# Design review: a three-helix-face minibinder against an alphaproteobacterial flavodoxin

The target is a flavodoxin from Alphaproteobacteria, and the sequence used may be one domain of a longer protein. Flavodoxins are small electron-transfer proteins that carry a flavin cofactor.

Target sequence: MTKVLVVYYSRTGHTRQIAEAIASACGGDLEAILEPRSRMGVFGFIRSVIESLWESVAEIAPSKKSPGDYDLVILGTPVWAGNMSSPMRAYIRRYRERLPRVAFFCSLIGANPDKALPKMAAACGKDAAATLEVRESELQAGAHTAKISDFLKSIEL

The site centers on the helical stretch from Val42 to Trp54 of the target. Much of it is greasy: Val42, Phe43, Phe45, Ile46, Val49, Ile50, Leu53 and Trp54. Arg47 lies within that stretch and Arg37 in a nearby loop, so the surface also carries positive charge.

The binder is a 72-residue helical minibinder.

Starting design: DEEAKAALLAAMYQANLEEGTSPDEAQRFVDYFDSVGAAETFLEKVKNGDDSTEDYGQEVIDRFMAEEAAAQ

Co-folded model of the target and the binder:
């Protein structure tokens, strides 16, 4: 049995919903990236977009689960300005040396360049075993379930 | 930085729509934010990690709302 950890950052709950569905489908554990500074509201969103564009590294709380205890870590982030969130960048920077095999997912609103996934691989220093993109419209329509099934099948989960 | 300013204004418009603001009012706020130099001030605060960014944004909202009320 592959031991899976799903690590995610979520501002408004969309990425969390995807992460929960993935963990439920594969029997994985969940880890939310927590930070002391709120990003809620219009200006919290704007700051988040700018920090992603500028590749900033957020301040985050220590993780409760060690990624080194798992066979696979699935990393999930919203995509803003074509890039990963600054909390996810901080997580990868902090735990890079303990990451086992990785896979990525992201949530996004519109058509964006796919800069985020290559930049996540570069930050981890390794290629993802699989990637998943879920648009917020797909999440609202429930189409994400089939995409999650395909994603997990591609990594034999 | 023109790319960052464009991203800021686009994010602002979208966030206002998601909060239920009409497209016309959202665009008027975005135009106001740009016209008073607030976009540049906001970007500088984000660049410097200044914790006052949300308070500053609220000041600009309050001013915009006061000017909108006076124009009616």
């Amino acid at each position: 049995m592959t031991k899976v950890l799903v690590v995610y950052y979520s501002r408004t709950g969309h990425t969390r919903q995807i992460a929960e569905a993935i963990a439920s489908a594969c029997g994985g554990d969940l880890e939310a990236i927590l930070e002391p500074r709120s990003r809620m509201g219009v200006f919290g969103f704007i700051r988040s977009v700018i920090e992603s564009l500028w590749e900033s590294v957020a301040e985050i709380a220590p993780s409760k689960k060690s990624p080194g205890d798992y066979d696979l870590v699935i990393l999930g982030t919203p995509v803003w300005a074509g890039n990963m969130s600054s909390p996810m960048r901080a997580y990868i920077r902090r735990y890079r040396e303990r990451l086992p095999r990785v896979a990525f997912f992201c949530s996004l609103i519109g058509a964006n360049p796919d800069k985020a996934l290559p930049k996540m691989a570069a930050a981890c220093g390794k290629d993802a075993a699989a990637t998943l993109e879920v648009r917020e419209s797909e999440l609202q329509a429930g189409a994400h379930t089939a995409k999650i099934s395909d994603f997990l099948k591609s990594i034999e989960l | 930085d023109e790319e960052a300013k464009a991203a800021l204004l686009a994010a602002m418009y979208q966030a206002n729509l998601e909060e239920g603001t009409s497209p016309d009012e959202a665009q008027r706020f975005v135009d106001y934010f740009d016209s008073v130099g607030a976009a540049e001030t906001f970007l500088e605060k984000v660049k410097n990690g200044d914790d006052s960014t949300e308070d500053y944004g609220q000041e600009v909202i309050d001013r915009f709302m006061a000017e909108e009320a006076a124009a009616q």

In the starting model, the binder's helix 1 ran along the target's Val42, Phe45, Ile46, Val49, Leu53 and Trp54. Its Phe33 and Ile61 met Phe43, and Phe42 touched both Phe43 and Ile46. Leu43 and Val46 sat against Ile50 and Trp54, while Asp50 and Asp51 engaged Arg37. Structures and outcomes here are computed, not measured: the effect of each mutation was inferred from how a structure prediction model rated the interface.

## 1. Thr53Asp

Under Thr53Asp, the predicted affinity of this binder moved sharply downward, and the mutation was dropped. Thr53, on helix 4, had only grazed the target's Arg37 and Arg47. With aspartate there, the model no longer settled on a reliable arrangement, so there were no new contacts to read. A negative charge near two arginines would ordinarily seem welcome, so the contacts do not explain this result.

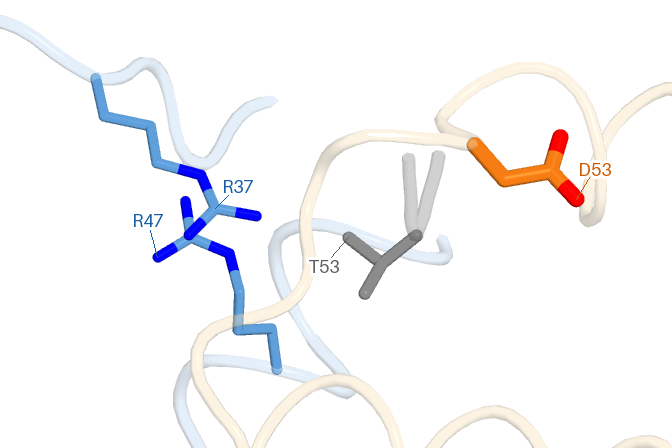
Close-up of Thr53Asp laid onto the earlier design's pose, with the old side chain in gray, the new one in orange and the target's Arg37 and Arg47 in blue. The close-ups each come from a single predicted structure, whose polar contacts are dashed; the description keeps to bonds found in a majority of the models.

## 2. Leu43Trp, Asp50Tyr, Thr53Trp and Glu54Trp

In silico, the affinity of the variant with these four mutations declined far below that of the best design so far, which stayed unchanged. Leu43 had sat against the target's Ile50 and Trp54, the backbone of Asp50 had hydrogen-bonded to Arg37, and Thr53 and Glu54 had made only light contact. The variant's binding mode could not be predicted with confidence. Four large aromatic side chains may have been too bulky to fit together, but the design cannot say which one mattered.

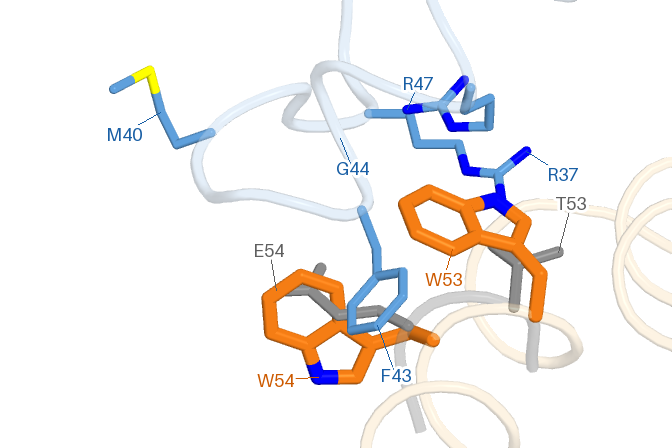
Close-up of Glu54Trp and Thr53Trp laid onto the earlier design's pose, with the target's Arg37, Met40, Phe43, Gly44 and Arg47.

## 3. Met12Trp, Ala15Leu, Leu43Lys and Asp50Ser

Together, these four mutations were predicted to disfavor complex formation strongly, and none was kept. Met12 had rested on the target's Ile46, Ala15 on Val42, and Leu43 on Ile50 and Trp54, with the Asp50 backbone bonded to Arg37. No trustworthy interface emerged for the variant. Putting a charged lysine where leucine had met greasy residues is one plausible cause; added bulk on helix 1 is another. The combination does not separate them.

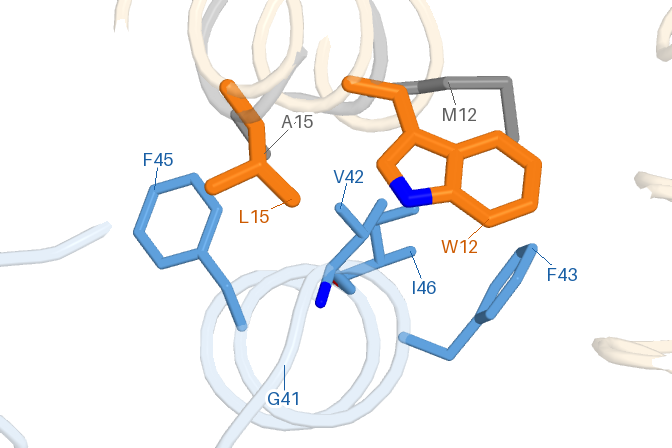
Close-up of Ala15Leu and Met12Trp laid onto the earlier design's pose, with the target's Gly41, Val42, Phe43, Phe45 and Ile46.

## 4. Val46Phe

Val46Phe binding outlook: likely negative, by a wide margin. The best design so far kept its valine. Val46, on helix 3, had nestled against the target's Arg47, Ile50 and Trp54. Phenylalanine is also hydrophobic, yet the model lost confidence in how the two proteins meet. The likeliest reason is size: the larger ring may not fit where valine did.

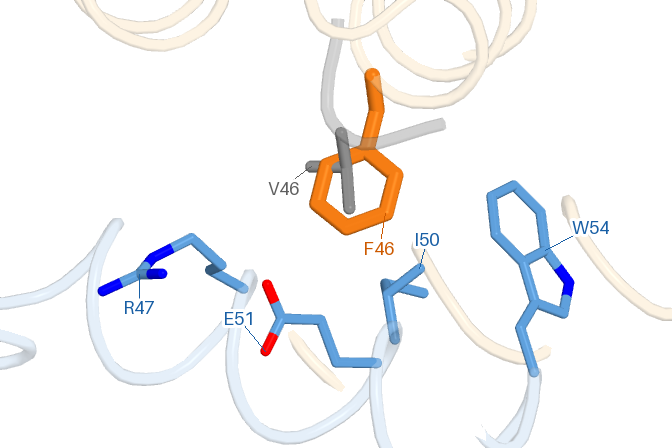
Close-up of Val46Phe, with the target's Arg47, Ile50, Glu51 and Trp54.

## 5. Gly57Ala

Under Gly57Ala, the modelled affinity of this binder moved downward by a large step, and glycine was retained. Gly57 sits on helix 4, where it had come only lightly against the target's Phe43. The alanine variant gave no dependable interface to compare. The mutation adds just one methyl group, which suggests, without proving it, that there was little spare room at this position.

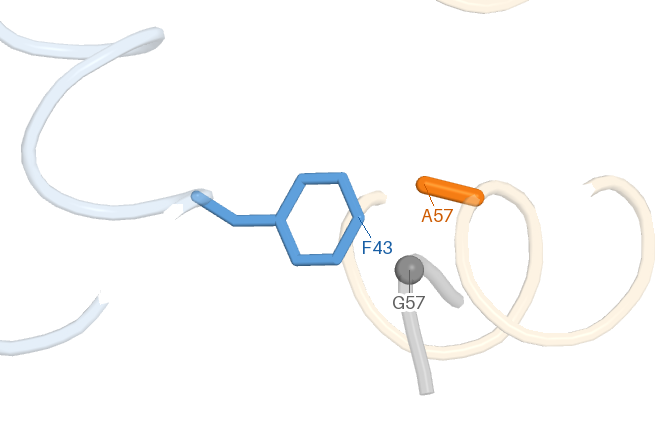
Close-up of Gly57Ala, with the target's Phe43.

## 6. Tyr56Phe

In silico, the Tyr56Phe variant's affinity improved over the best design so far, and the mutation was carried forward. Residue 56 is on helix 4 and had no lasting contact with the target, either as tyrosine or as phenylalanine. The mutation removes a hydroxyl group and keeps the ring. Since nothing changed at the interface here, the contacts do not explain the gain; any benefit may lie within the binder itself.

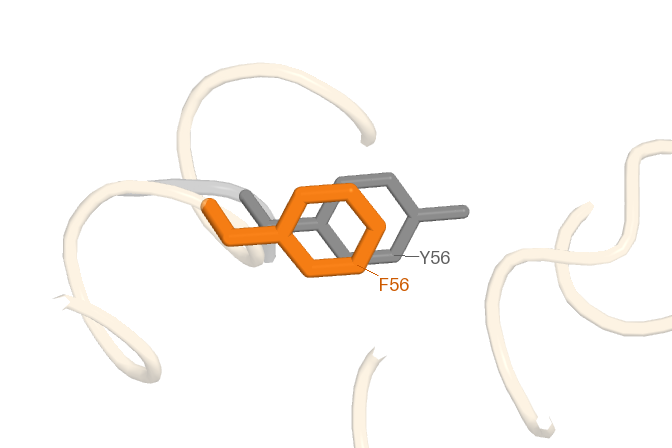
Close-up of Tyr56Phe, where no target residue is close enough to be drawn.

## 7. Glu3Leu

Glu3Leu was predicted to disfavor complex formation, and the best design so far kept glutamate. Glu3, on helix 1, lay against the target's Leu53, and leucine held that same contact. Two leucines would be expected to suit each other, so the local picture does not account for the decline. Elsewhere, the binder's Glu54 lost its contact with Phe43, which may be related.

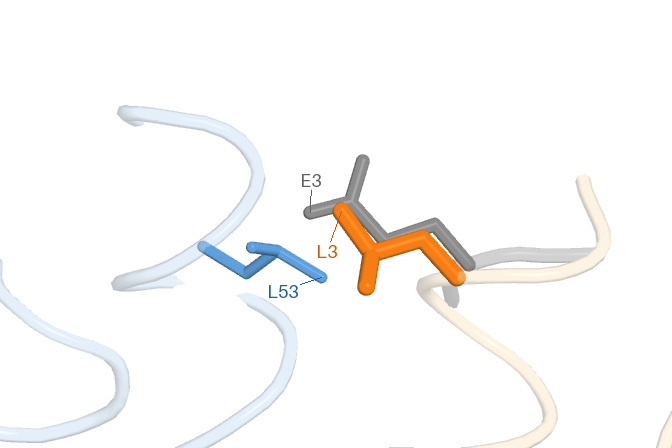
Close-up of Glu3Leu, with the target's Leu53.

## 8. Asp51Tyr

Asp51Tyr binding outlook: likely neutral, so the mutation was not adopted. Asp51, in the loop before helix 4, had contacted the target's Arg37; tyrosine reached both Arg37 and Arg47. The hydrogen bonds made by the Asp50 backbone and by Thr53 moved from Arg37 to Arg47, and Phe29 lost its contact with Phe43. An aromatic ring can sit well against arginine, so the wider contact may have offset the lost negative charge.

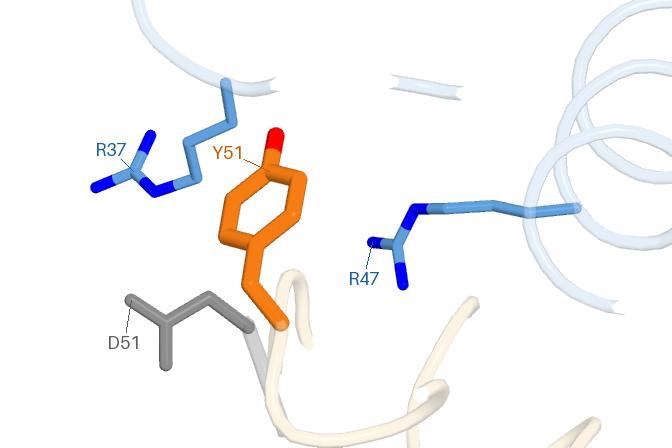
Close-up of Asp51Tyr, with the target's Arg37 and Arg47.

## 9. Glu54Ile

Under Glu54Ile, the expected affinity of this binder moved steeply downward, and glutamate stayed. In the best design so far, Glu54 on helix 4 formed salt bridges with the target's Arg37 and Arg47 and also touched Phe43 and Gly44. The isoleucine variant had no clearly predicted binding mode. Isoleucine could still offer a greasy surface to Phe43, but it cannot pair with the arginines, and that lost charge is the probable reason.

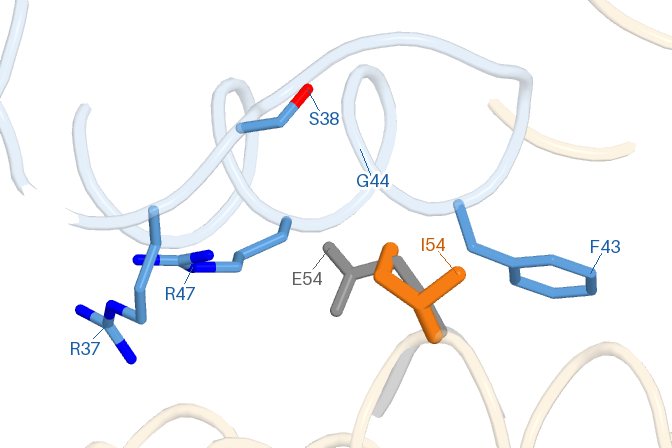
Close-up of Glu54Ile, with the target's Arg37, Ser38, Phe43, Gly44 and Arg47.

## 10. Phe33Lys

In silico, the Phe33Lys variant's affinity declined far below that of the best design so far, and the mutation was discarded. Phe33, on helix 2, had met the target's Phe43 ring to ring. With lysine in its place, the model could not place the binder reliably. A charged, flexible side chain is a poor substitute for an aromatic one against phenylalanine, which probably explains the drop.

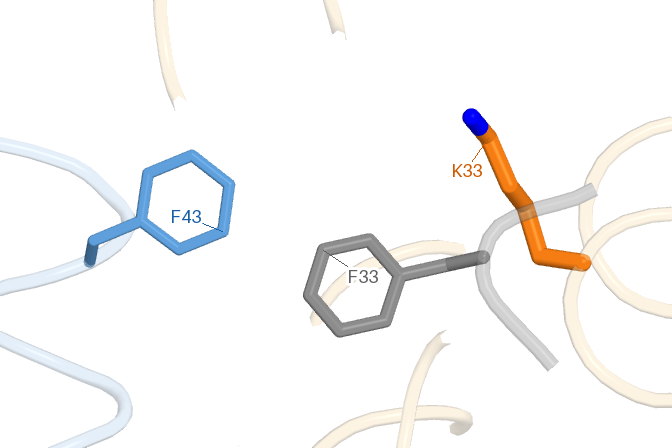
Close-up of Phe33Lys laid onto the earlier design's pose, with the target's Phe43.

## 11. Met12Ala, Glu18Met, Glu54Asp and Ile61Tyr

This set of four mutations was predicted to favor complex formation, and all four were carried forward. Ala12 still touched the target's Ile46, and Tyr61 still met Phe43, as Ile61 had. Asp54 kept Phe43 and the salt bridge with Arg47 but gave up Arg37 and Gly44. Met18, like Glu18, had no stable contact. Nearby, Leu8 gained Ile50, Ala15 gained Phe45, and Thr53 exchanged a hydrogen bond to Arg37 for contact with Arg47. Keeping an acid at 54 probably helped preserve the interface, but the gain cannot be assigned to any one mutation.

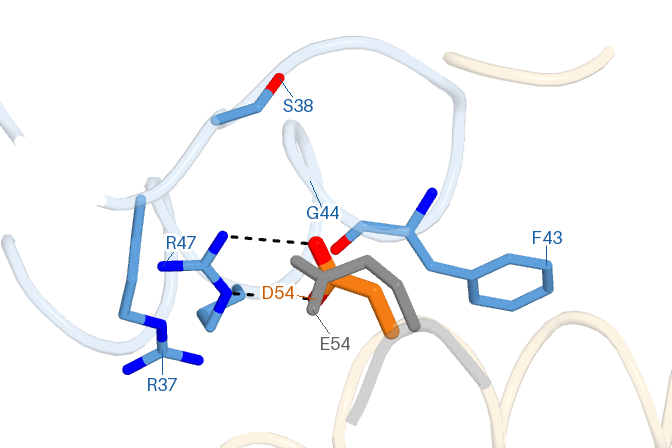
Close-up of Glu54Asp, with the target's Arg37, Ser38, Phe43, Gly44 and Arg47.

## 12. Asp51Pro

Asp51Pro binding outlook: likely neutral, and aspartate was kept. Asp51 had formed a salt bridge with the target's Arg37, whereas proline, which has no charge, only brushed that residue. Losing the salt bridge without a predicted penalty suggests that it contributed little. That fits the equally flat result for tyrosine at this position.

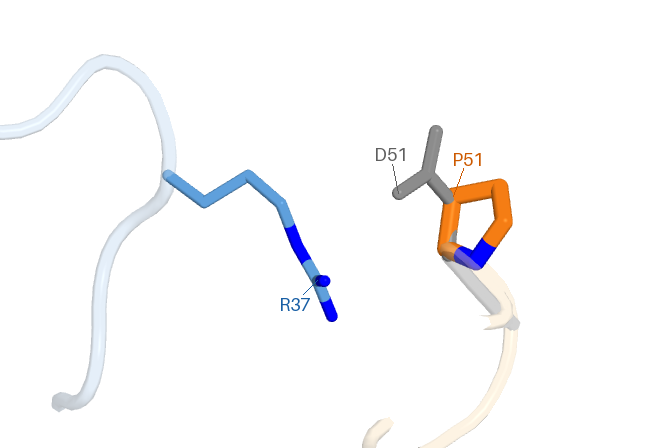
Close-up of Asp51Pro, with the target's Arg37.

## 13. Ala15Gly

Under Ala15Gly, the predicted affinity of this binder moved upward, and glycine joined the best design so far. Ala15, on helix 1, had rested on the target's Val42 and Phe45. Glycine, with no side chain beyond hydrogen, made only slight contact with both, and the Asp50 backbone lost its hydrogen bond to Arg37. Contacts became fewer while the prediction improved, so they do not explain the gain. A closer fit around the smaller residue is possible but was not shown.

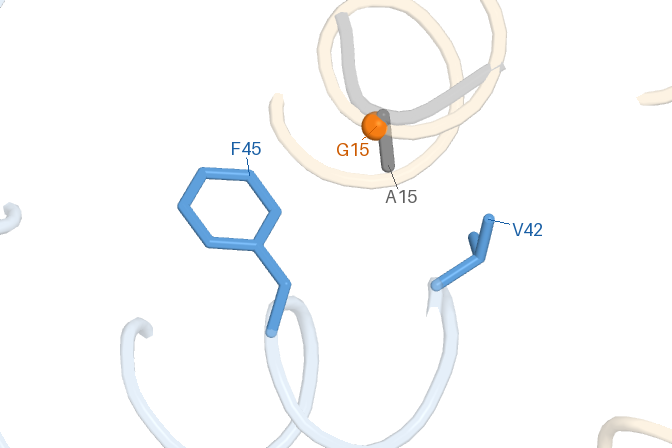
Close-up of Ala15Gly, with the target's Val42 and Phe45.

## 14. Asp24Glu

In silico, the Asp24Glu variant's affinity was on par with the best design so far, which was left as it was. Residue 24 is on helix 2 and had no persistent contact with the target before or after. The mutation keeps the negative charge and lengthens the side chain slightly, so a flat result away from the interface is unsurprising.

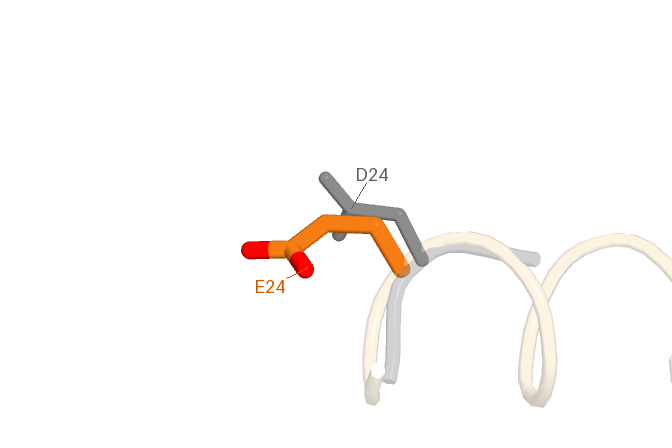
Close-up of Asp24Glu, where no target residue is close enough to be drawn.

## 15. Glu2Pro

Glu2Pro was predicted to favor complex formation, and proline was carried forward. Residue 2 lies near the start of helix 1 and made no steady contact with the target as either glutamate or proline. The mutation removes a negative charge, but nothing at the interface shows why that should help. The cause remains open.

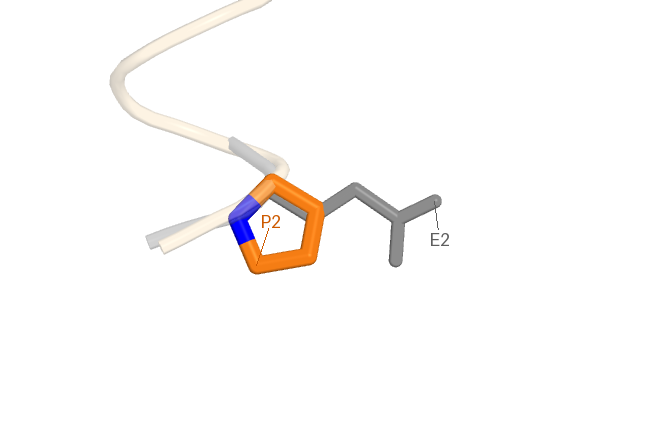
Close-up of Glu2Pro, where no target residue is close enough to be drawn.

## 16. Asn16Leu

Asn16Leu binding outlook: likely neutral, and asparagine remained. Asn16, on helix 1, had skimmed the target's Val42, and leucine settled more firmly against it. That is a sensible pairing of greasy side chains, yet it brought no predicted gain. The added contact was perhaps too minor, or was offset by a cost that the contacts do not reveal.

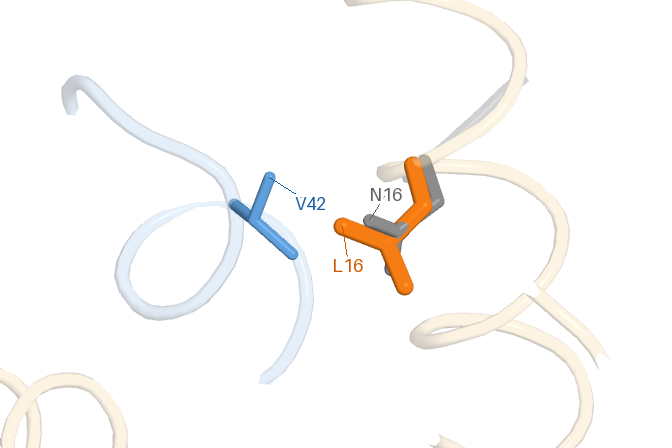
Close-up of Asn16Leu, with the target's Val42.

## 17. Leu8Trp, Val46Thr, Asp51Glu and Asp54Gly

Under these four mutations, the modelled affinity of this binder moved downward, and none was kept. Trp8 held the target's Ile46 and Ile50, as Leu8 had. Thr46 kept Trp54 but lost Arg47 and Ile50, Glu51 only grazed Arg37, and Gly54 lost both Phe43 and the salt bridge with Arg47. Phe29 gained Val42, while Glu19 lost it, and Phe42 and Thr53 let go of Arg47. The missing acid at 54 and the more polar residue at 46 are plausible causes, but they were not tested separately.

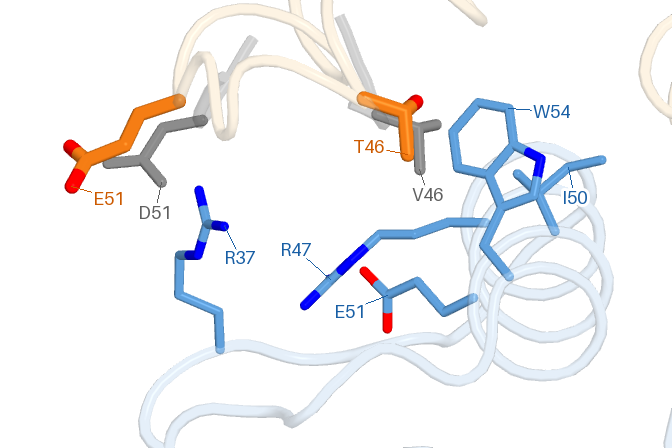
Close-up of Val46Thr and Asp51Glu, with the target's Arg37, Arg47, Ile50, Glu51 and Trp54.

## The best design overall

The best design was the one reached with Glu2Pro. It combined Glu2Pro, Met12Ala, Ala15Gly, Glu18Met, Glu54Asp, Tyr56Phe and Ile61Tyr, and its predicted affinity was far better than that of the starting design.

Final design: DPEAKAALLAAAYQGNLMEGTSPDEAQRFVDYFDSVGAAETFLEKVKNGDDSTDDFGQEVYDRFMAEEAAAQ

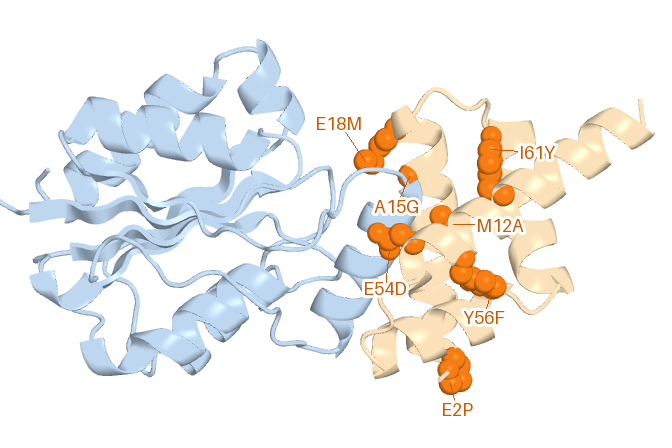
The whole final complex, with the target in pale blue, the binder in pale orange and the side chains that differ from the start as orange spheres.

## What this target wants from a binder

The predictions favor a greasy, closely fitted binder surface with a negative charge placed near the target's arginines. Phe43 of the target wants aromatic company. Phe33 of the binder supplied it, and lysine there was heavily penalized. Tyr61 also served, though its benefit was never separated from its companions. Leu43 and Val46 cover Ile50 and Trp54. At 46, phenylalanine alone was strongly disfavored, so a compact hydrophobic residue looks best; threonine there, and replacements at 43, failed only in combinations.

Position 54 calls for an acid facing Arg47. Isoleucine alone was strongly disfavored, aspartate came with a gain, and tryptophan and glycine appeared only in sets that declined. More acid is not automatically better, since aspartate at 53 was harmful. Position 51 was forgiving: tyrosine and proline both left the prediction flat.

Small residues deserve respect. Gly57 should stay, and glycine was preferred to alanine at 15. Glu3 was preferred to leucine, despite facing a leucine. Added contact did not guarantee a gain, as Asn16Leu showed, while Tyr56Phe and Glu2Pro helped without steady contact with the target. The predictions therefore favor protecting the core contacts first, avoiding extra bulk at 46 and 57, and also testing positions away from the interface.